The target is an Ig-like domain-containing protein from Escherichia coli.

Target sequence: DVRTAQIADLVVIKDGAVADGAMANMLRARVTDANGNTLGGQTVSVSADNSAMVTPTVTTQPDGTVEISVTSQTAGISTVTATINNSSLSRNVTFVADVRTAQIVDLVVIKDDSVADGAMANMLRARVTDAFGNTLAGQTVSVTAGNGATVT

Starting binder sequence: GNTITSVIARLSDDGDVLAVFIVEENDDGDKYKYNYRFEKDGDDYTLFSQRYDVANGSVEVSDPVIVSEEEAFEIARELIDNASADGDYVYLDL

Computed backbone of the complex, before any changes:
């Protein structure tokens, strides 16, 4: 009975996609009526937060399931919500910064009271992002005179 | 007026997805993110597009549009060219 259609299940089947707008996280929704009968051909509305992109409507297969593809250029957690009628379920997926495009965007001095020996000058922190501006974990580097910093 | 601060385009490794991402900022520093994703489906592409208002956490989603390959690349080129004329940061991985 399609009038009682509900989101019976929503599961994450792929997680940890790169936040490059192209690689997808995946979920699968299952739609049943109030009696638990699976419902094919049902239109499910999908949304996501944190700037992630989803196909806004998807249609269940004859077995009552449908896969949901999610992409994002913003690293972090996105909450994906599937809705039919007044029934909704939500799940979190995670997008990770793209280390393949890592770049140093800033170097800042973070310590200047070092003891005067040849091994300890100033401490620098590299601010590193991917091409999309997502922060990669902060790097602490030591620079000896004339040498450049390296991303670790 | 609003200013484009970033334009990023990426073609997936298998060539099936072209993503165009544009960040716009108003005079108050509010950010709007435009996501355009062209997904190949046979000889055609389906264009998915949306606009995020970052400050309010709201999204405006446009209906998908089926376009030819030629149309998809022309739309993407126009988006990139128009945004790059104003943008401070442009990254293209095509």
């Amino acid at each position: 009975d399609v009038r009682t259609a509900q989101i019976a299940d929503l599961v994450v089947i792929k997680d940890g996609a790169v936040a490059d707008g192209a690689m997808a996280n995946m979920l699968r929704a299952r739609v049943t009526d109030a009696n638990g009968n699976t419902l094919g051909g049902q239109t499910v509305s999908v949304s996501a937060d944190n700037s992630a992109m989803v196909t806004p409507t998807v249609t269940t297969q004859p077995d009552g399931t449908v896969e949901i593809s999610v992409t994002s250029q913003t690293a972090g957690i996105s909450t994906v919500t599937a809705t039919i009628n007044n029934s909704s379920l939500s799940r979190n997926v995670t997008f990770v910064a793209d280390v393949r495009t890592a770049q140093i965007v800033d170097l800042v001095v973070i310590k200047d009271d070092s003891v005067a020996d040849g091994a300890m000058a100033n401490m620098l922190r590299a601010r590193v992002t991917d091409a999309f501006g997502n922060t990669l974990a902060g790097q602490t580097v030591s620079v000896t005179a004339g040498n450049g910093a390296t991303v670790t | 007026g609003n200013t484009i601060t970033s334009v990023i385009a990426r073609l997936s490794d298998d060539g099936d997805v072209l993503a165009v991402f544009i960040v716009e900022e108003n005079d108050d520093g509010d950010k709007y993110k435009y996501n355009y994703r062209f997904e190949k489906d046979g000889d055609d592409y389906t264009l998915f597009s949306q606009r995020y208002d970052v400050a309010n956490g709201s999204v405006e989603v446009s209906d998908p549009v089926i376009v030819s390959e030629e149309e998809a690349f022309e739309i993407a080129r126009e988006l990139i060219d128009n945004a790059s004329a104003d943008g401070d940061y442009v990254y293209l991985d095509l």

Every structure described here, and every gain, loss or lack of change, was estimated by computation rather than measured.

Trial 1 introduced R10N, and the predicted effect was negative. In the binder's first strand, Arg10 had formed a salt bridge with the target's Asp20, although it also lay near the like-charged target Arg100. The variant could not be placed reliably. A short, neutral asparagine probably could not replace arginine's reach toward the aspartate.

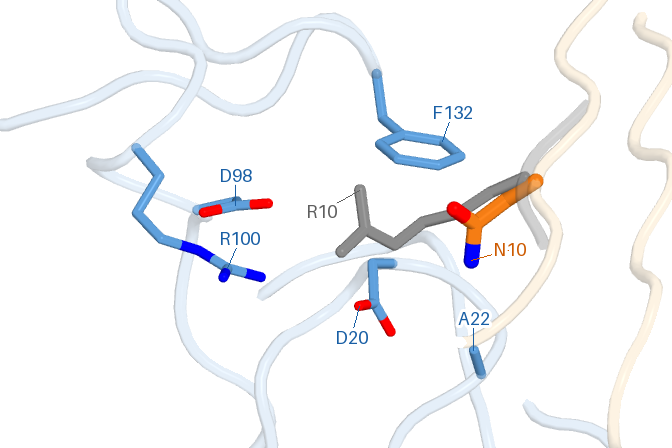
R10N overlaid on the earlier pose near target Asp20, Asp98 and Arg100, with the old side chain gray, the new one orange and target residues blue. The close-ups each come from a single predicted structure, whose polar contacts are dashed; some don't hold up in repeat predictions, and the text doesn't count them.

Trial 2 combined F21I+V61M+Y89R, and predicted affinity fell. Binder Phe21 had rested against target Gln73 and Val61 against target Pro56, while Tyr89 had hydrogen-bonded to the backbone of target Ala131. With the variant's position uncertain, the loss could not be traced to any one site.

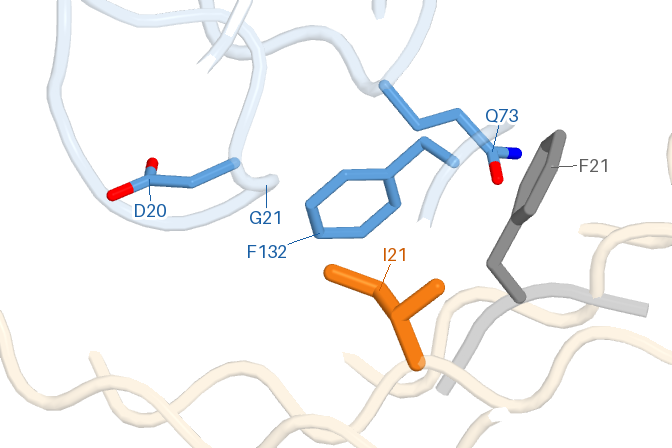
F21I beside target Gln73 and Phe132.

In trial 3, D13Y+F21Y+V61N gave a poorer predicted binder, with no dependable binding mode. Tyrosine could not preserve the salt bridge from the binder's loop residue Asp13 to target Arg100, but the more polar replacements facing target Gln73 and Pro56 may also have mattered.

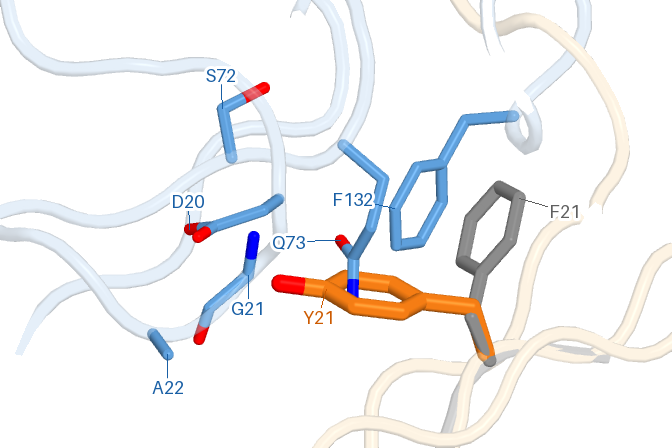
F21Y superposed on the earlier pose near target Gln73 and Phe132.

The mutations of trial 4, V17R+F48M, were predicted to be beneficial. In the binder's second strand, Val17 had only touched target Ala22; arginine kept that contact, hydrogen-bonded to the Ala22 backbone and reached target Thr71. In the fourth strand, Met48 retained phenylalanine's packing against target Met53 and Thr55 and added Val54. Longer, flexible side chains seemed to follow this surface better, though neither mutation was tested alone. Binder Lys33 also traded its hydrogen bond with target Thr74 for one with the target's Phe132 backbone. This design became the running best.

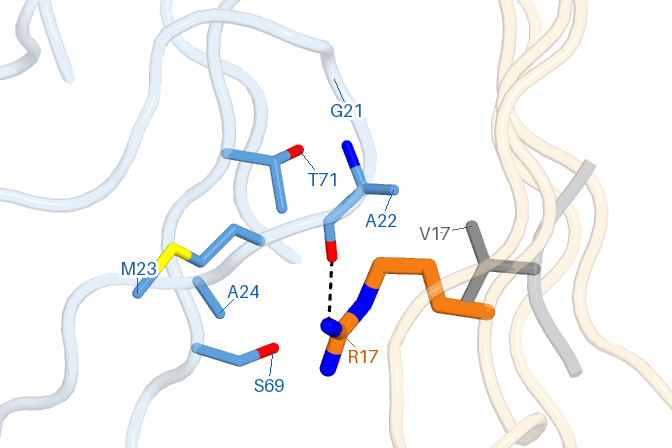
V17R near target Ala22 and Thr71.

With R10K+K33V+Y91E in trial 5, predicted affinity fell sharply and no clear pose emerged. Binder Arg10 had by now been pairing with both Asp20 and Asp98 of the target, and lysine kept its charge without its forked hydrogen-bonding group. Valine could not reproduce Lys33's hydrogen bond, and glutamate replaced the ring that had leaned on target Thr101. Any of these could have contributed.

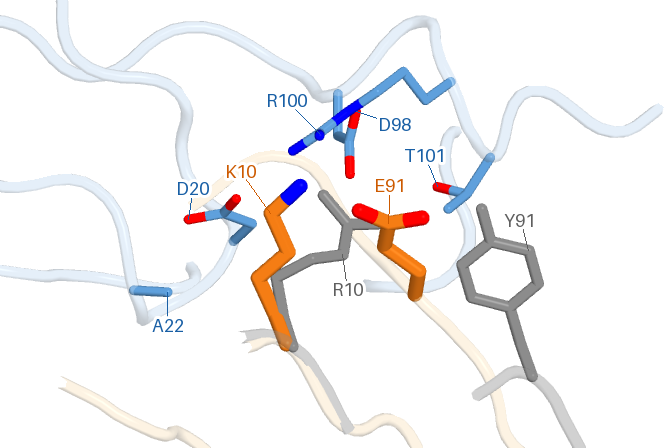
R10K and Y91E overlaid on the earlier pose near target Asp20, Asp98 and Thr101.

Trial 6, R17L+E39I, was computed to be strongly unfavorable. Binder Arg17 and Glu39 had hydrogen-bonded to the target's Ala22 backbone and Ser69, respectively. Hydrocarbon side chains can make neither bond, which may explain why the complex became uncertain.

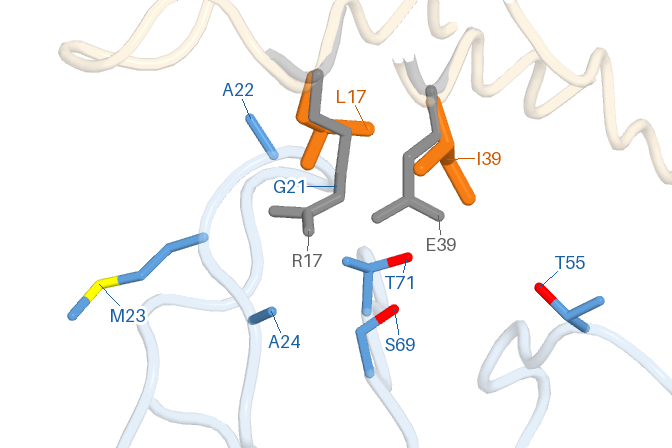
R17L and E39I superposed on the earlier pose near target Ala22, Ser69 and Thr71.

For R37L+Y91D in trial 7, the predicted effect was positive. In the binder's third strand, Arg37 had hydrogen-bonded to target Thr71 and the Met53 backbone; leucine simply lay against Met53, a natural nonpolar partner. Asp91 only grazed target Thr101 and Ala131. Binder Gln50 regained a hydrogen bond to the target's Ala52 backbone, but Arg10 lost its salt bridges and Arg17 its backbone bond, so the contacts did not readily explain the gain. Both mutations were carried forward.

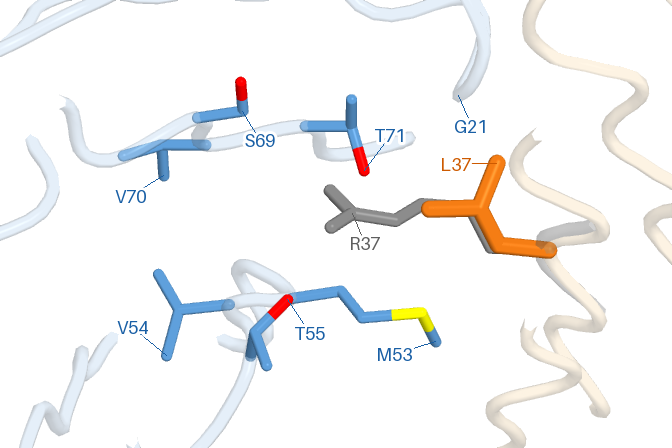
R37L beside target Met53 and Thr71.

Trial 8 brought N35H+D91W+D93N and a much poorer predicted binder, whose placement was unresolved. Binder Asn35 had hydrogen-bonded to target Gln73, and Asp93 had formed a salt bridge with target Arg100. Neutralizing Asp93 was one plausible cost, as was the added bulk at positions 35 and 91.

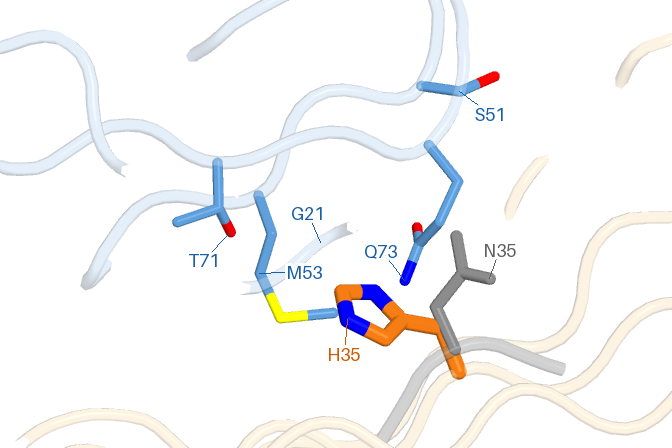
N35H overlaid on the earlier pose near target Met53 and Gln73.

In trial 9, N35R+S49E was predicted to be highly deleterious. The mutations replaced the binder's hydrogen-bonding partner for target Gln73 and put a charge where Ser49 had only brushed target Met53. No trustworthy pose showed which mattered.

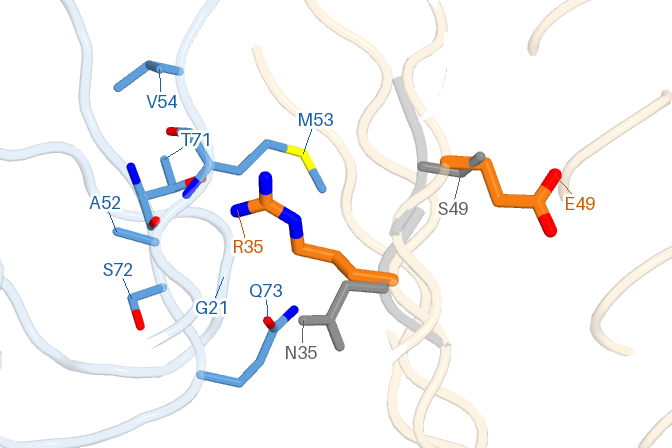
N35R and S49E superposed on the earlier pose near target Met53 and Gln73.

Trial 10 tested K33M+N35A+M48P, and predicted affinity dropped steeply, leaving the docking uncertain. Binder Lys33 had by then only skimmed target Phe132, but alanine could not supply Asn35's hydrogen bond. Proline removed the side chain covering target Met53 and Thr55 and, lacking a backbone amide hydrogen, may have disturbed the binder's sheet.

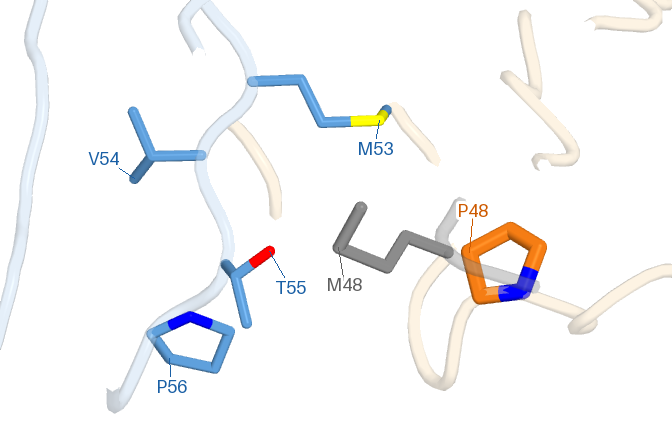
M48P overlaid on the earlier pose near target Met53 and Thr55.

Trial 11 made N35R alone, and the predicted effect was strongly negative. Again there was no reliable pose. In this background, arginine apparently could not take over from asparagine beside target Gln73, and that change could have sufficed for the loss in trial 9.

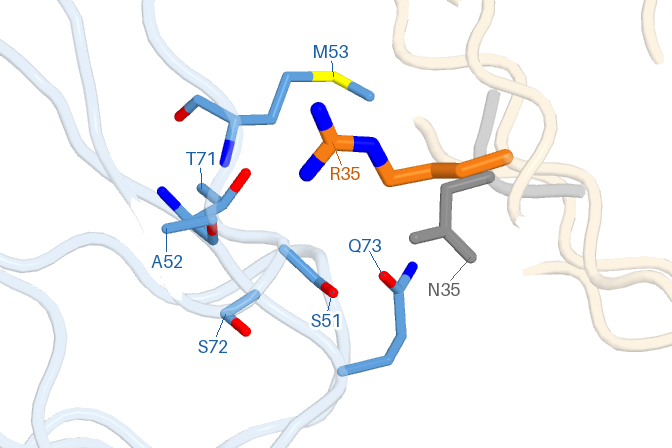
N35R superposed on the earlier pose near target Thr71, Ser72 and Gln73.

In trial 12, F21I+N35R+V61Q gave a better predicted binder. Arg35 now hydrogen-bonded to the backbones of target Gly21 and Thr71 and to the Thr71 side chain, while lying against Met53 and Ser72. Ile21 kept phenylalanine's contacts with target Gln73 and Phe132. In the binder's fifth strand, Val61 had no longer held a steady contact, whereas Gln61 lay on target Met53 and hydrogen-bonded to the Val54 backbone.

Since N35R alone had been deleterious in the predictions, its effect evidently depended on its companions. The smaller Ile21 may have made room, or Gln61 may have steadied the pose. All three mutations entered the running best.

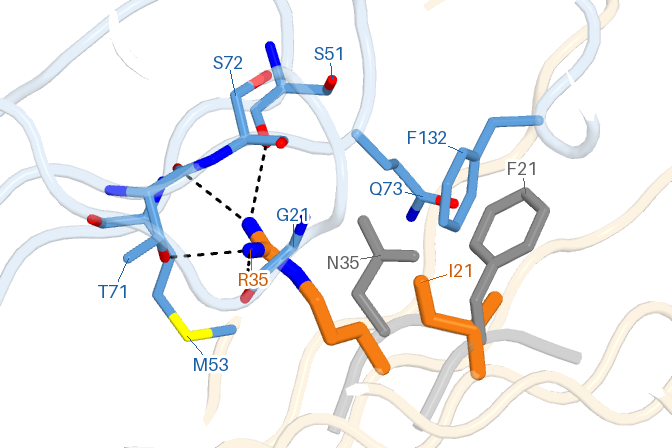
N35R and F21I near target Gly21, Thr71, Gln73 and Phe132.

V59T, in trial 13, was computed to be very unfavorable. Threonine sat against target Ser51 just as the similarly shaped valine had, so the contacts offered no explanation.

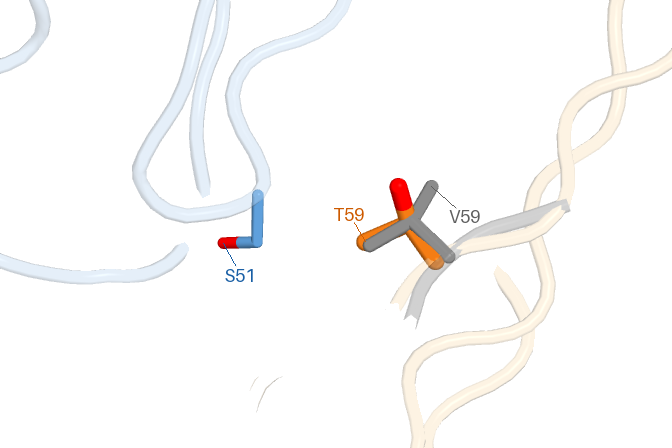
V59T beside target Ser51.

With L11R in trial 14, predicted affinity rose. Old and new side chains alike, in the binder's first strand, made only glancing contact with target Ala22. Elsewhere, binder Ile8 regained contact with target Ala131, Ser12 left target Ala22, and Arg10 again approached target Arg100. Any benefit was probably indirect, and the mutation was kept.

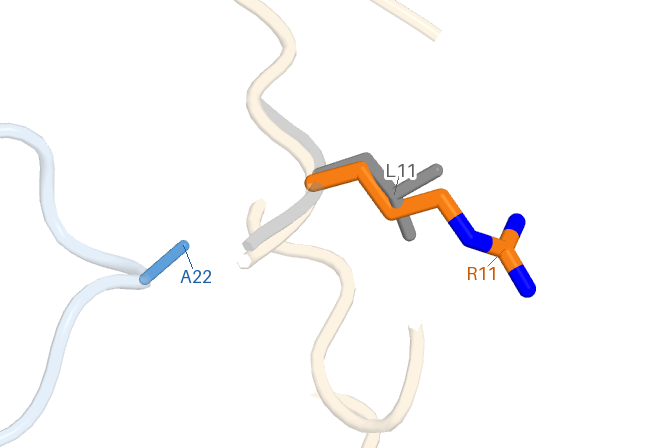
L11R beside target Ala22.

Trial 15 paired Q61W+D93Y, and predicted affinity fell a long way, with no settled pose. Bulky aromatic rings replaced the binder's Gln61, hydrogen-bonded to the target's Val54 backbone, and Asp93, paired with target Arg100. Losing either polar link could have been responsible.

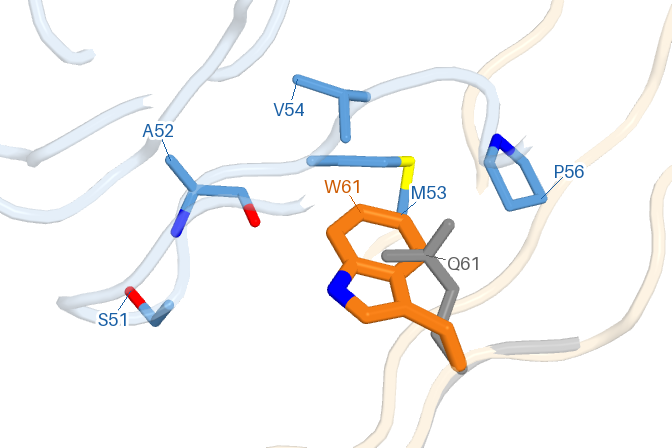
Q61W overlaid on the earlier pose near target Met53 and Val54.

Trial 16 returned to V59T, now alongside Arg11, and it was predicted to be neutral. Contact with target Ser51 again persisted. The large loss in trial 13 may therefore have reflected the background or variability in the prediction. Val59 stayed.

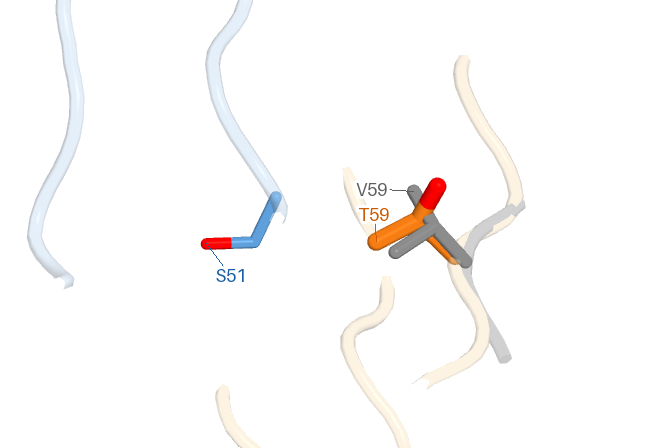
V59T next to target Ser51.

In trial 17, V59T+V67I+F73Y left predicted affinity about the same. Thr59 still met target Ser51, while binder positions 67, in a strand, and 73, in a helix, had no lasting target contact before or after. Binder Ile8 lost its contact with target Ala131, and Arg10 moved away from target Arg100. None of these mutations was retained.

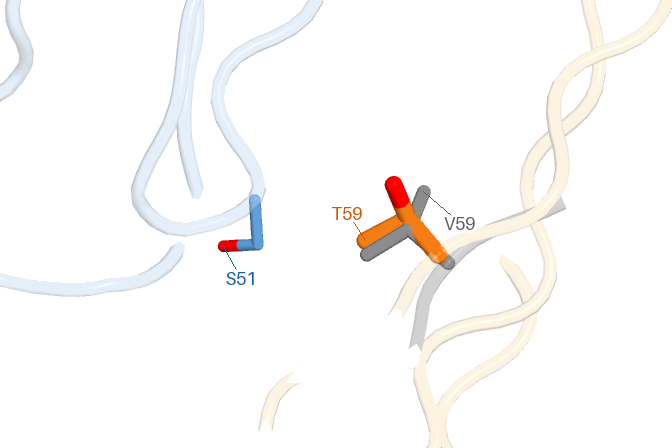
V59T with target Ser51.

The overall best was the design from trial 14, carrying L11R+V17R+F21I+N35R+R37L+F48M+V61Q+Y91D. It was a far better predicted binder than the start, and its interface was modelled with confidence.

Final binder sequence: GNTITSVIARRSDDGDRLAVIIVEENDDGDKYKYRYLFEKDGDDYTLMSQRYDVANGSVEQSDPVIVSEEEAFEIARELIDNASADGDYVDLDL

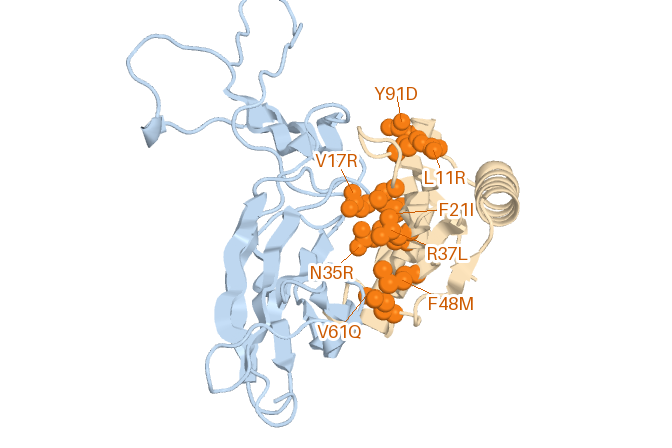
The whole final complex, with the target pale blue, the binder pale orange and side chains that differ from the start as orange spheres.

The predictions favored a binder sheet that covered the target's loops, especially around Met53. Nonpolar Leu37 and flexible Met48 suited that patch, flanked by Gln50 and Gln61, whose amides bonded to the target backbone at Ser51 and Val54. Binder Ile8, Ala19, Ile21 and Tyr89 supplied packing across target Gly21, Ala22, Gln73, Ala131 and Phe132. Long hydrogen-bond donors were favored at binder position 17, where arginine finally reached target Ser69, at 33, facing the target's Phe132 backbone, and at 35, facing target Gly21 and Thr71, although Arg35 was favorable only together with Ile21 and Gln61. Complementary charges completed the interface, with binder Arg10 meeting target Asp98 and binder Asp93 meeting target Arg100.

The predictions disfavored asparagine at binder position 10 and arginine at 35 on its own. Less certainly, because the mutations came in groups, they argued against nonpolar residues at 17, 33 and 39, proline at 48, tryptophan at 61 or 91, and removing the negative charge at 93.